Shaping a minibinder for a DUF4154 protein

An arginine stands out on a helix of the DUF4154 domain-containing protein from Burkholderiales genera incertae sedis, putting a positive charge beside a hydrophobic leucine. It belongs to the site covered by an 84-residue minibinder, followed here through a ranked series of variants. All structures and binding outcomes are computational estimates, and none has been measured.

Target sequence: MSVTLFALPCAAQSPASAAEYQIKAAYLYKFLAYIEWPPQAFEREHAPIAIGVLGSEQLAGELAQAVAGREVNGHDVLVRRLHAGDTAAGLHVLFVGRSDSARIAQIAATVKGQPLLIVSESDDAFALGSAINFLVVDDKVRFDVALRPVEQAGLKVSSRLLAVARKVNTP

Starting binder: NNLTPAEKAAIRRALFLRINYFYDPIVNRVMRIVRRRMDRVDRDYGAKTAEGKRRRRAVDAPAHRIEKGLFLGFFAGLNSLAAI

The two are predicted to dock like this:
């Protein structure tokens, strides 16, 4: 007697969760045009913008589709799927999903001095060093921005992006 | 609403891809035009003078409103579909 039904609970995300990650991927892609990295963040003038995704295979998939065949300010966009313990070296953006939110503080400390934009989706993320945090308000994806982490990373954020943020935390 | 969840997801993806395909080149062209006009204003009137600042805002404000409206409107549309 070795036939057992293992279908429950399938960790399949709800339709709202699927739409959530399509929308977050769209935001992440749009953010790239409003962030300025220092020139030394790129090995060459048109080196790719590298986006790491830790803790969300669904976001990684949606983001890869969103950026396929596109450029931002003359840079191709590459998506790297990361696991816990993988290096953030060479990245320009790191998205950290809910399952890995506790790692944000260690990651931020490890990448100090690297111009890396940390983007998150968890309640405590700004205290841990995230620069942009997604949240859902009234069934809508919104985002907040913390300017201190942006400045500490040596990045500049356009006022046009700040104008559409739900909230901007100032130093 | 007669659409399946898979059909709704496909529609949301198609809307995202179409708008991003056409939106980015248009916005980038607008941003280049606006930058060149602001540089001209700075050269002609001085970037730090009251008149220079006023003229810069007159060039930039319509572009800023358009970008904000498109950004908010597009994502509001996607968020509404997600509520289905």
């Amino acid at each position: 007697m070795s036939v057992t039904l293992f279908a429950l609970p399938c960790a399949a995300q709800s339709p709202a969760s699927a739409a959530e990650y399509q929308i977050k991927a769209a935001y992440l892609y749009k953010f790239l045009a409003y962030i300025e990295w220092p020139p030394q963040a790129f090995e060459r003038e048109h080196a790719p913008i590298a986006i790491g995704v830790l803790g969300s295979e669904q976001l990684a998939g949606e983001l890869a589709q969103a950026v396929a065949g596109r450029e931002v300010n003359g840079h191709d966009v590459l998506v790297r799927r990361l696991h816990a313990g993988d290096t953030a070296a060479g990245l320009h953006v790191l998205f950290v999903g809910r399952s890995d939110s506790a790692r944000i503080a260690q990651i931020a400390a490890t990448v100090k001095g690297q111009p890396l934009l940390i983007v998150s989706e968890s309640d405590d993320a700004f205290a841990l060093g995230s620069a942009i945090n997604f949240l859902v308000v009234d069934d809508k994806v919104r985002f907040d921005v913390a300017l201190r982490p942006v400045e500490q990373a040596g990045l500049k954020v356009s006022s046009r992006l700040l104008a559409v943020a739900r909230k901007v935390n100032t130093p | 609403n007669n659409l399946t969840p898979a059909e709704k997801a496909a529609i949301r993806r198609a809307l995202f891809l179409r708008i991003n395909y056409f939106y980015d080149p248009i916005v980038n062209r607008v941003m280049r035009i606006v930058r060149r006009r602001m540089d001209r204003v700075d050269r002609d009137y001085g970037a730090k003078t009251a008149e220079g600042k006023r003229r810069r805002r007159a060039v930039d404000a319509p572009a800023h409103r358009i970008e904000k409206g498109l950004f908010l409107g597009f994502f509001a549309g996607l968020n509404s579909l997600a509520a289905i």

That arginine is the target's R160. The binder's helix 2 lies across it and nearby target residues L161, V164 and Y27, while helix 1 runs past the target's Q22, Y29, Q65 and R70. Each variant is made from, and compared with, the best design so far, called the parent sequence.

What does F75L do in binder helix 2? Predicted affinity is lower. The phenylalanine rests against the target's A26, Y27 and K30, and leucine may be too short to replace it. The variant cannot be placed reliably on the target, however, so its contacts are unknown.

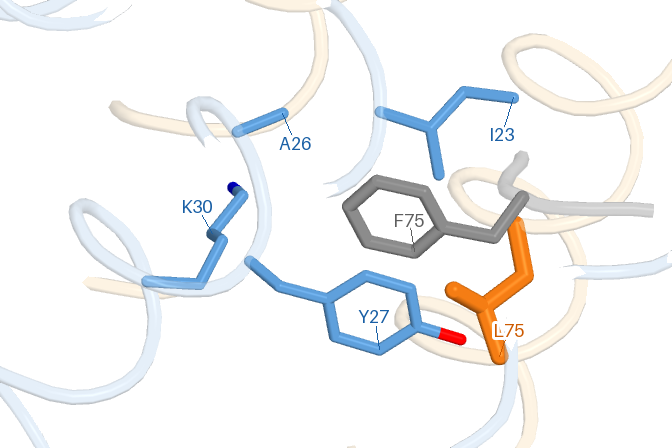
F75L beside target I23, A26, Y27 and K30, with the old side chain in gray, the new one in orange and target residues in blue. Only one of the repeated predictions is pictured each time, with dashes for its possible hydrogen bonds; the text counts only contacts that most of the models share.

How does E67Q fare on the same helix? It is predicted to bind more weakly. Binder E67 lies against target R160 and forms a salt bridge with it. Glutamine has a similar shape but no charge, which suggests that the charge matters, although the modelled binding position is too uncertain to confirm this.

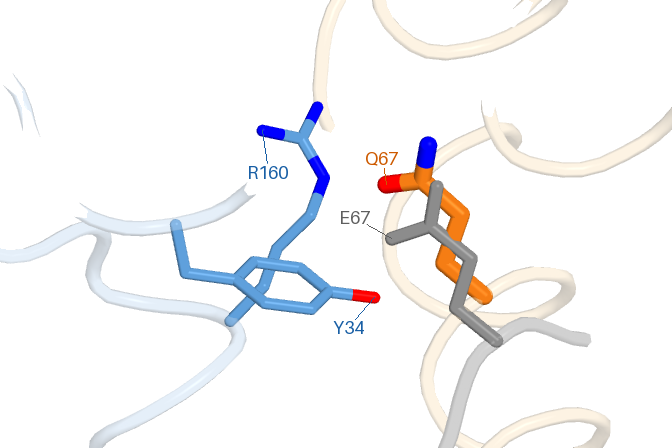
E67Q with target Y34 and R160.

What about F75M/L78V, both in helix 2? Predicted affinity is much higher, and this becomes the parent sequence. M75 keeps the contact with target Y27 but trades A26 and K30 for R142 and V164. Where L78 only grazed target I23, V78 sits against A26 and Y27. The flexible methionine and compact valine may share this surface better, but neither can be credited alone.

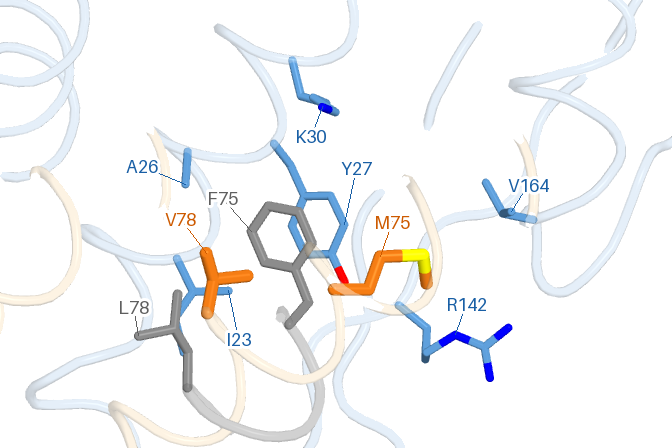
F75M/L78V among target I23, A26, Y27, K30, R142 and V164.

What happens next door with F74M? The variant is predicted to bind much more weakly. Binder F74 touches target A26 and K30, whereas methionine keeps only K30, and helix 1 loses some packing against target Y29. A broad, rigid ring probably covers this stretch of target helix better than a slender chain.

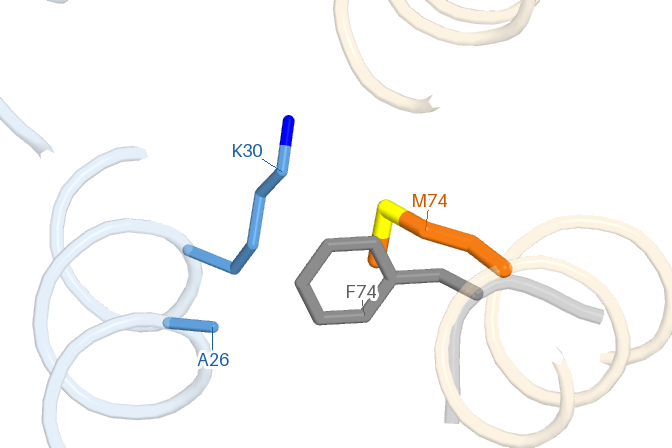
F74M with target A26 and K30.

Over on helix 1, what is the effect of Y21D? Predicted affinity is higher, and the mutation is kept. The tyrosine scarcely reaches R70, on a target loop, while aspartate forms a salt bridge with it. An opposite charge seems a more useful partner for this arginine than a glancing ring.

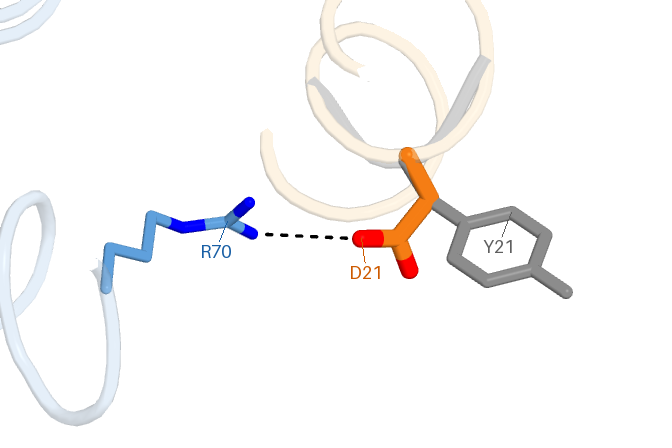
Y21D with target R70.

How about A82K, near the end of helix 2? Predicted affinity is about the same, so the parent sequence stays. Alanine just brushes the target, while lysine lies against its I23 and forms a salt bridge with its D139. Binder V78 meanwhile loses touch with target A26. That loss, or the cost of holding a flexible lysine still, may offset the new pairing.

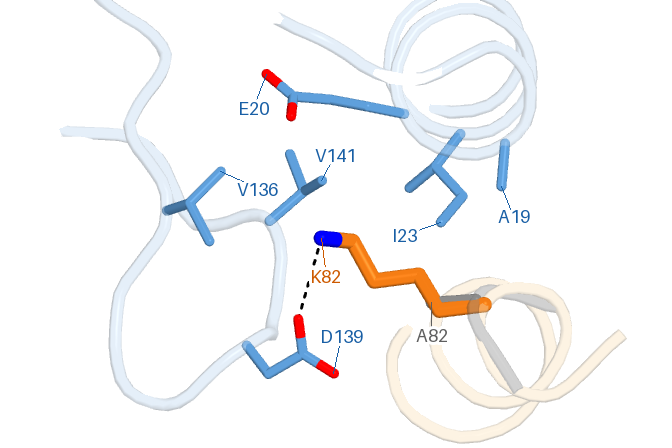
A82K with nearby target residues, including A19, I23 and D139.

What does R12H do early in helix 1? Predicted affinity is much lower. The binder's arginine leans on target A19 and Q22 and hydrogen-bonds to the latter. Histidine still touches Q22 but loses the rest, probably because it lacks the reach to put a hydrogen-bond donor in the same place.

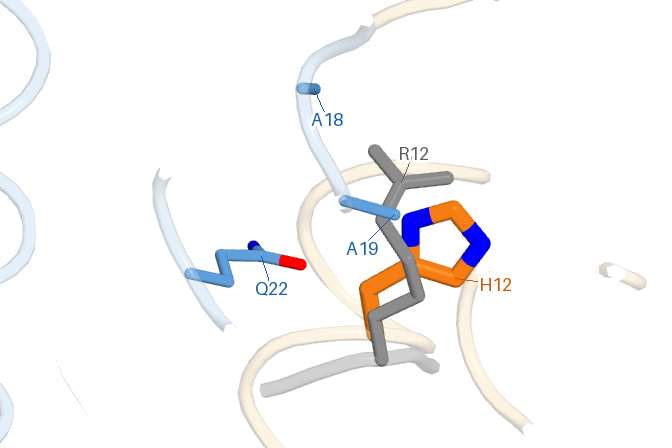
R12H with target A18, A19 and Q22.

And R12M/E67P, with a mutation in each helix? This variant is predicted to bind far more weakly. Neither new residue holds a steady contact, so the hydrogen bond to target Q22 and the salt bridge to target R160 disappear. The binder shifts, and its D60 and H64 also let go of R160. Proline may distort helix 2, though the effects of the mutations cannot be separated.

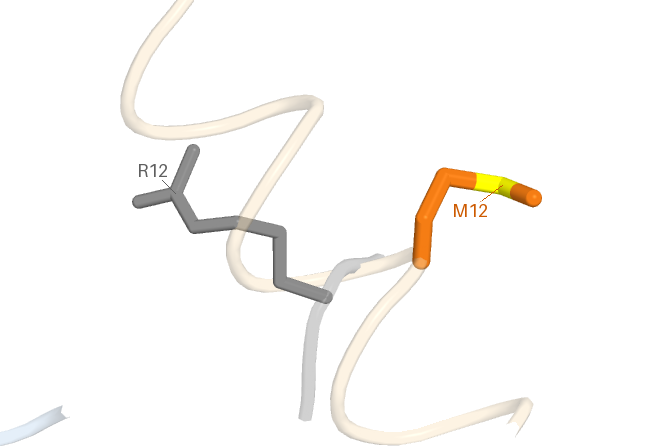
R12M, with the old binder laid onto the new pose and no target residue near enough to draw.

Where does F74W leave the design? It is predicted to bind more tightly and becomes the parent sequence. Tryptophan retains the phenylalanine's contacts with target A26 and K30 and adds Y27. Taken with the methionine result, this suggests that a large aromatic face suits this spot on helix 2.

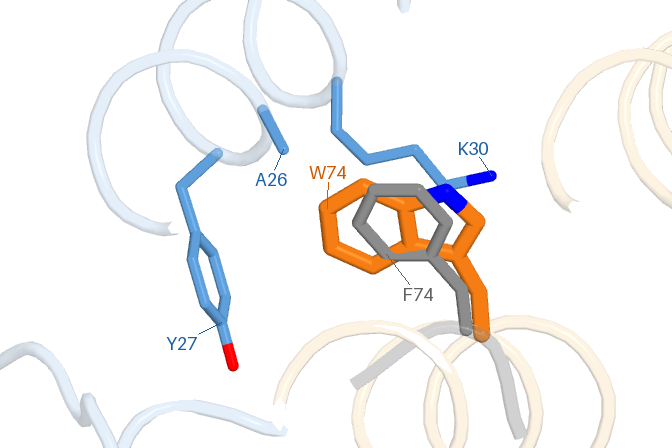
F74W with target A26, Y27 and K30.

What follows from F16I in helix 1? Predicted affinity is higher, and the mutation is carried forward. Although F16 touched the target in the starting design, it has no steady contact in the current parent sequence. Isoleucine settles against target Q22 and A26, so its compact, branched shape appears to fit the available space better.

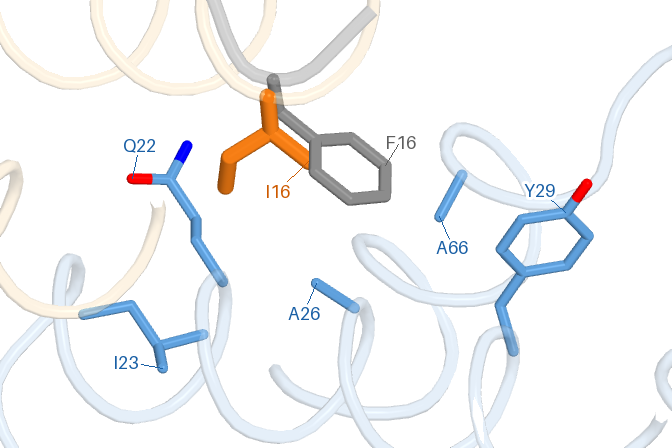
F16I among target Q22, I23, A26, Y29 and A66.

One turn along, how does N20Q compare? Predicted affinity is essentially unchanged, and asparagine stays. Both amides rest on target Y29. Elsewhere, binder R12 gains packing against target Q22 while binder D24 loses it against Y29, so the extra length seems only to redistribute contacts.

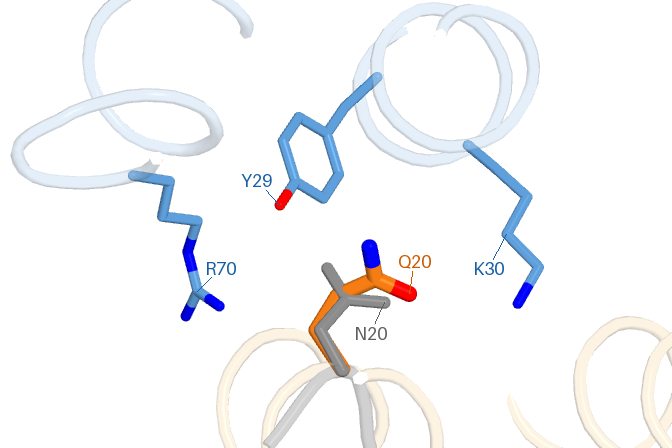
N20Q with target Y29, K30 and R70.

What comes of D60G/E67K in helix 2? Predicted affinity is far lower. Both original acids form salt bridges with target R160. Glycine makes no lasting contact, and lysine, though it touches target Y34 and R160, brings a positive charge close to the arginine. Attraction probably gives way to repulsion, and glycine may also loosen the helix.

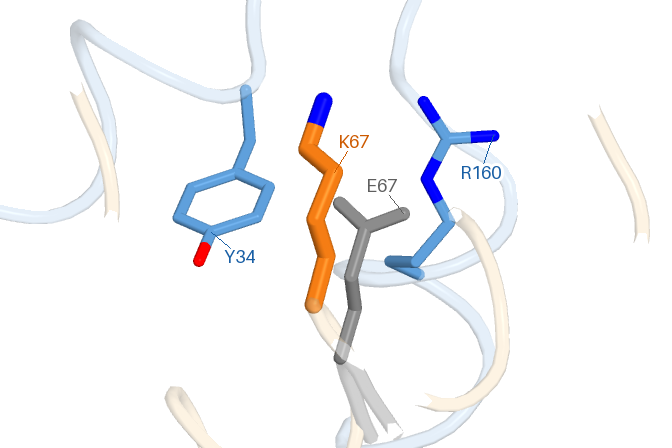
E67K from the D60G/E67K variant, with target Y34 and R160.

What about A9T, near the start of helix 1? It is predicted to bind about as tightly and is not kept. Either residue hydrogen-bonds to target Q22 through the backbone, which may be why the side chain matters little. A new hydrogen bond between binder H64 and target S159 brings no evident benefit.

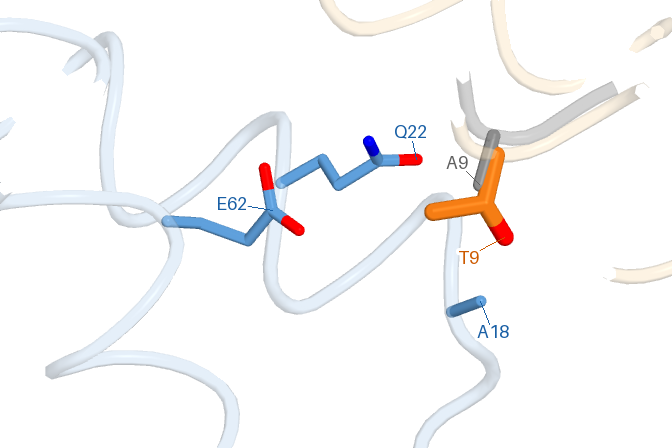
A9T with target A18, Q22 and E62.

How does N20I/W74F turn out? Predicted affinity holds level, leaving the parent sequence in place. On helix 1, isoleucine keeps the contact with target Y29 and adds R70, while on helix 2 the return to phenylalanine gives up target Y27. Since tryptophan was favored earlier, I20 may be compensating for its removal, but N20I is not tested alone.

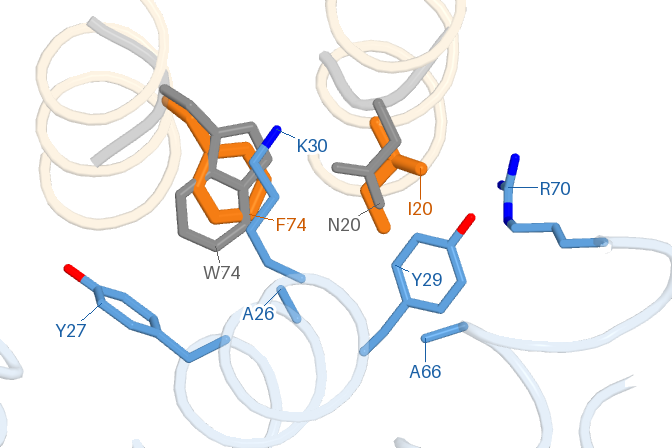
N20I/W74F among target A26, Y27, Y29, K30, A66 and R70.

What does E67K do by itself? The binder is predicted to bind much more weakly. Lysine again lies against target Y34 and R160, replacing a salt bridge with neighboring positive charges. Binder D60 is still present this time, so the change at position 67 is enough for a large predicted loss.

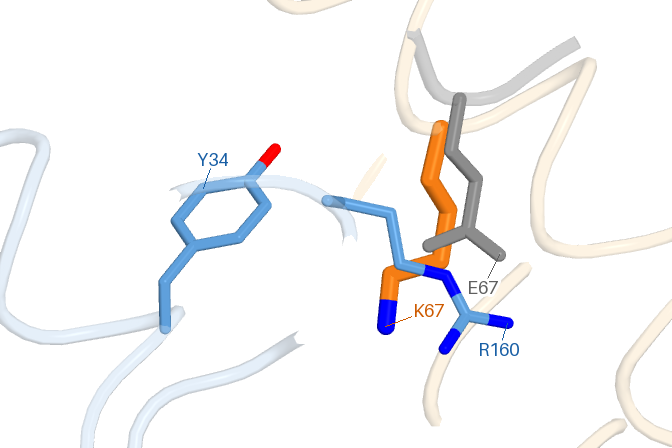
E67K alone, with target Y34 and R160.

Back on helix 1, how does R13V fare? Predicted affinity is about the same, and arginine stays. Valine still touches target Q65 but gives up the hydrogen bond to it and the salt bridge with target E62. The contacts do not explain why those losses cost so little.

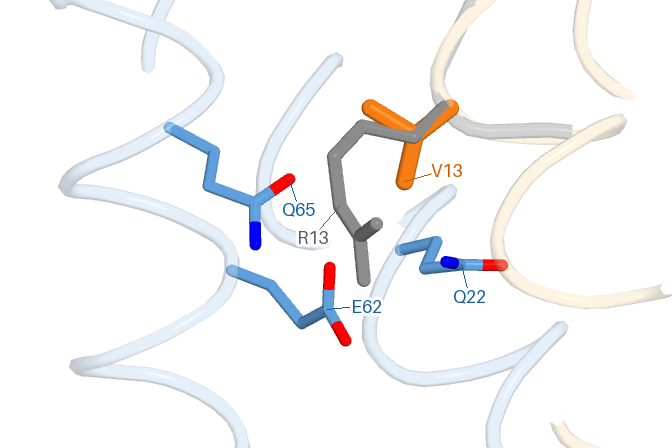
R13V with target Q22, E62 and Q65.

And M31R, farther along that helix? There is little change in predicted affinity, so the mutation is not adopted. Methionine rests against target Y34, whereas arginine hydrogen-bonds to the backbone of target A33. This looks like an even exchange of a hydrophobic contact for a polar one.

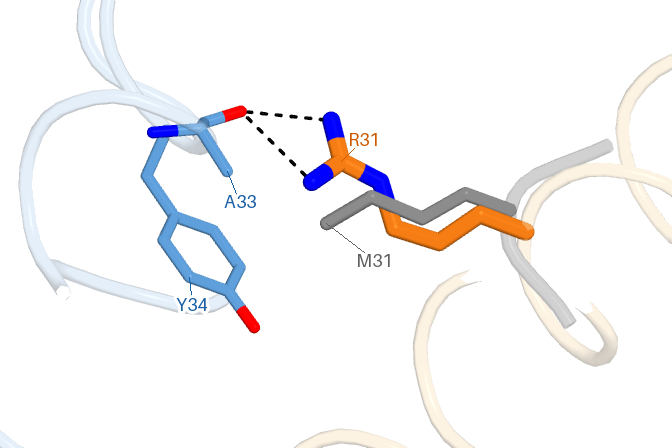
M31R with target A33 and Y34.

The best design overall carries F16I/Y21D/F74W/F75M/L78V. It is predicted to bind much more tightly than the starting binder, and its interface is modelled with confidence.

Final binder: NNLTPAEKAAIRRALILRINDFYDPIVNRVMRIVRRRMDRVDRDYGAKTAEGKRRRRAVDAPAHRIEKGLFLGWMAGVNSLAAI

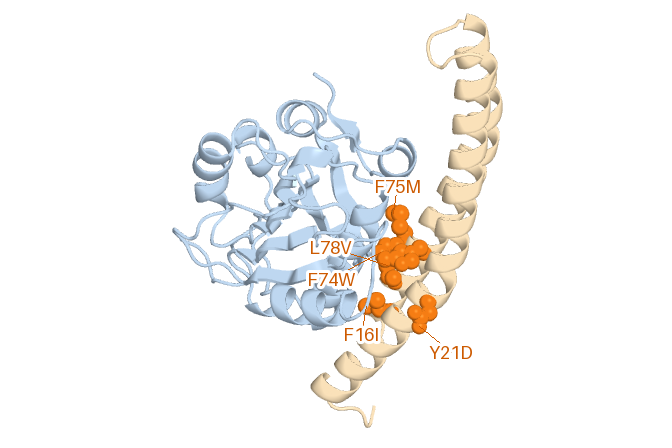
The whole final complex, with the target in pale blue, the binder in pale orange and the side chains that differ from the start as orange spheres.

So what does this target want from a binder? The predictions favor acids facing its R160 and R70. Binder E67, accompanied by D60, pairs with R160, while binder D21 and D24 pair with R70. They also favor arginine at binder position 12, long enough to lie against target A19 and hydrogen-bond to Q22.

Along the target helix bearing A26, Y27 and K30, the predictions favor hydrophobic side chains of suitable shape: a broad tryptophan at binder position 74, a compact isoleucine at 16, and methionine at 75 taken together with valine at 78. Binder F71 and L72 extend the packing to target V164, although neither is varied here. Binder positions 9, 13, 20, 31 and 82 tolerate the mutations tried without a clear gain.

The changes to avoid, by these predictions, are removing or reversing the charge at binder position 67, replacing R12 with histidine, trading the ring at 74 for methionine, and introducing leucine at 75 on its own.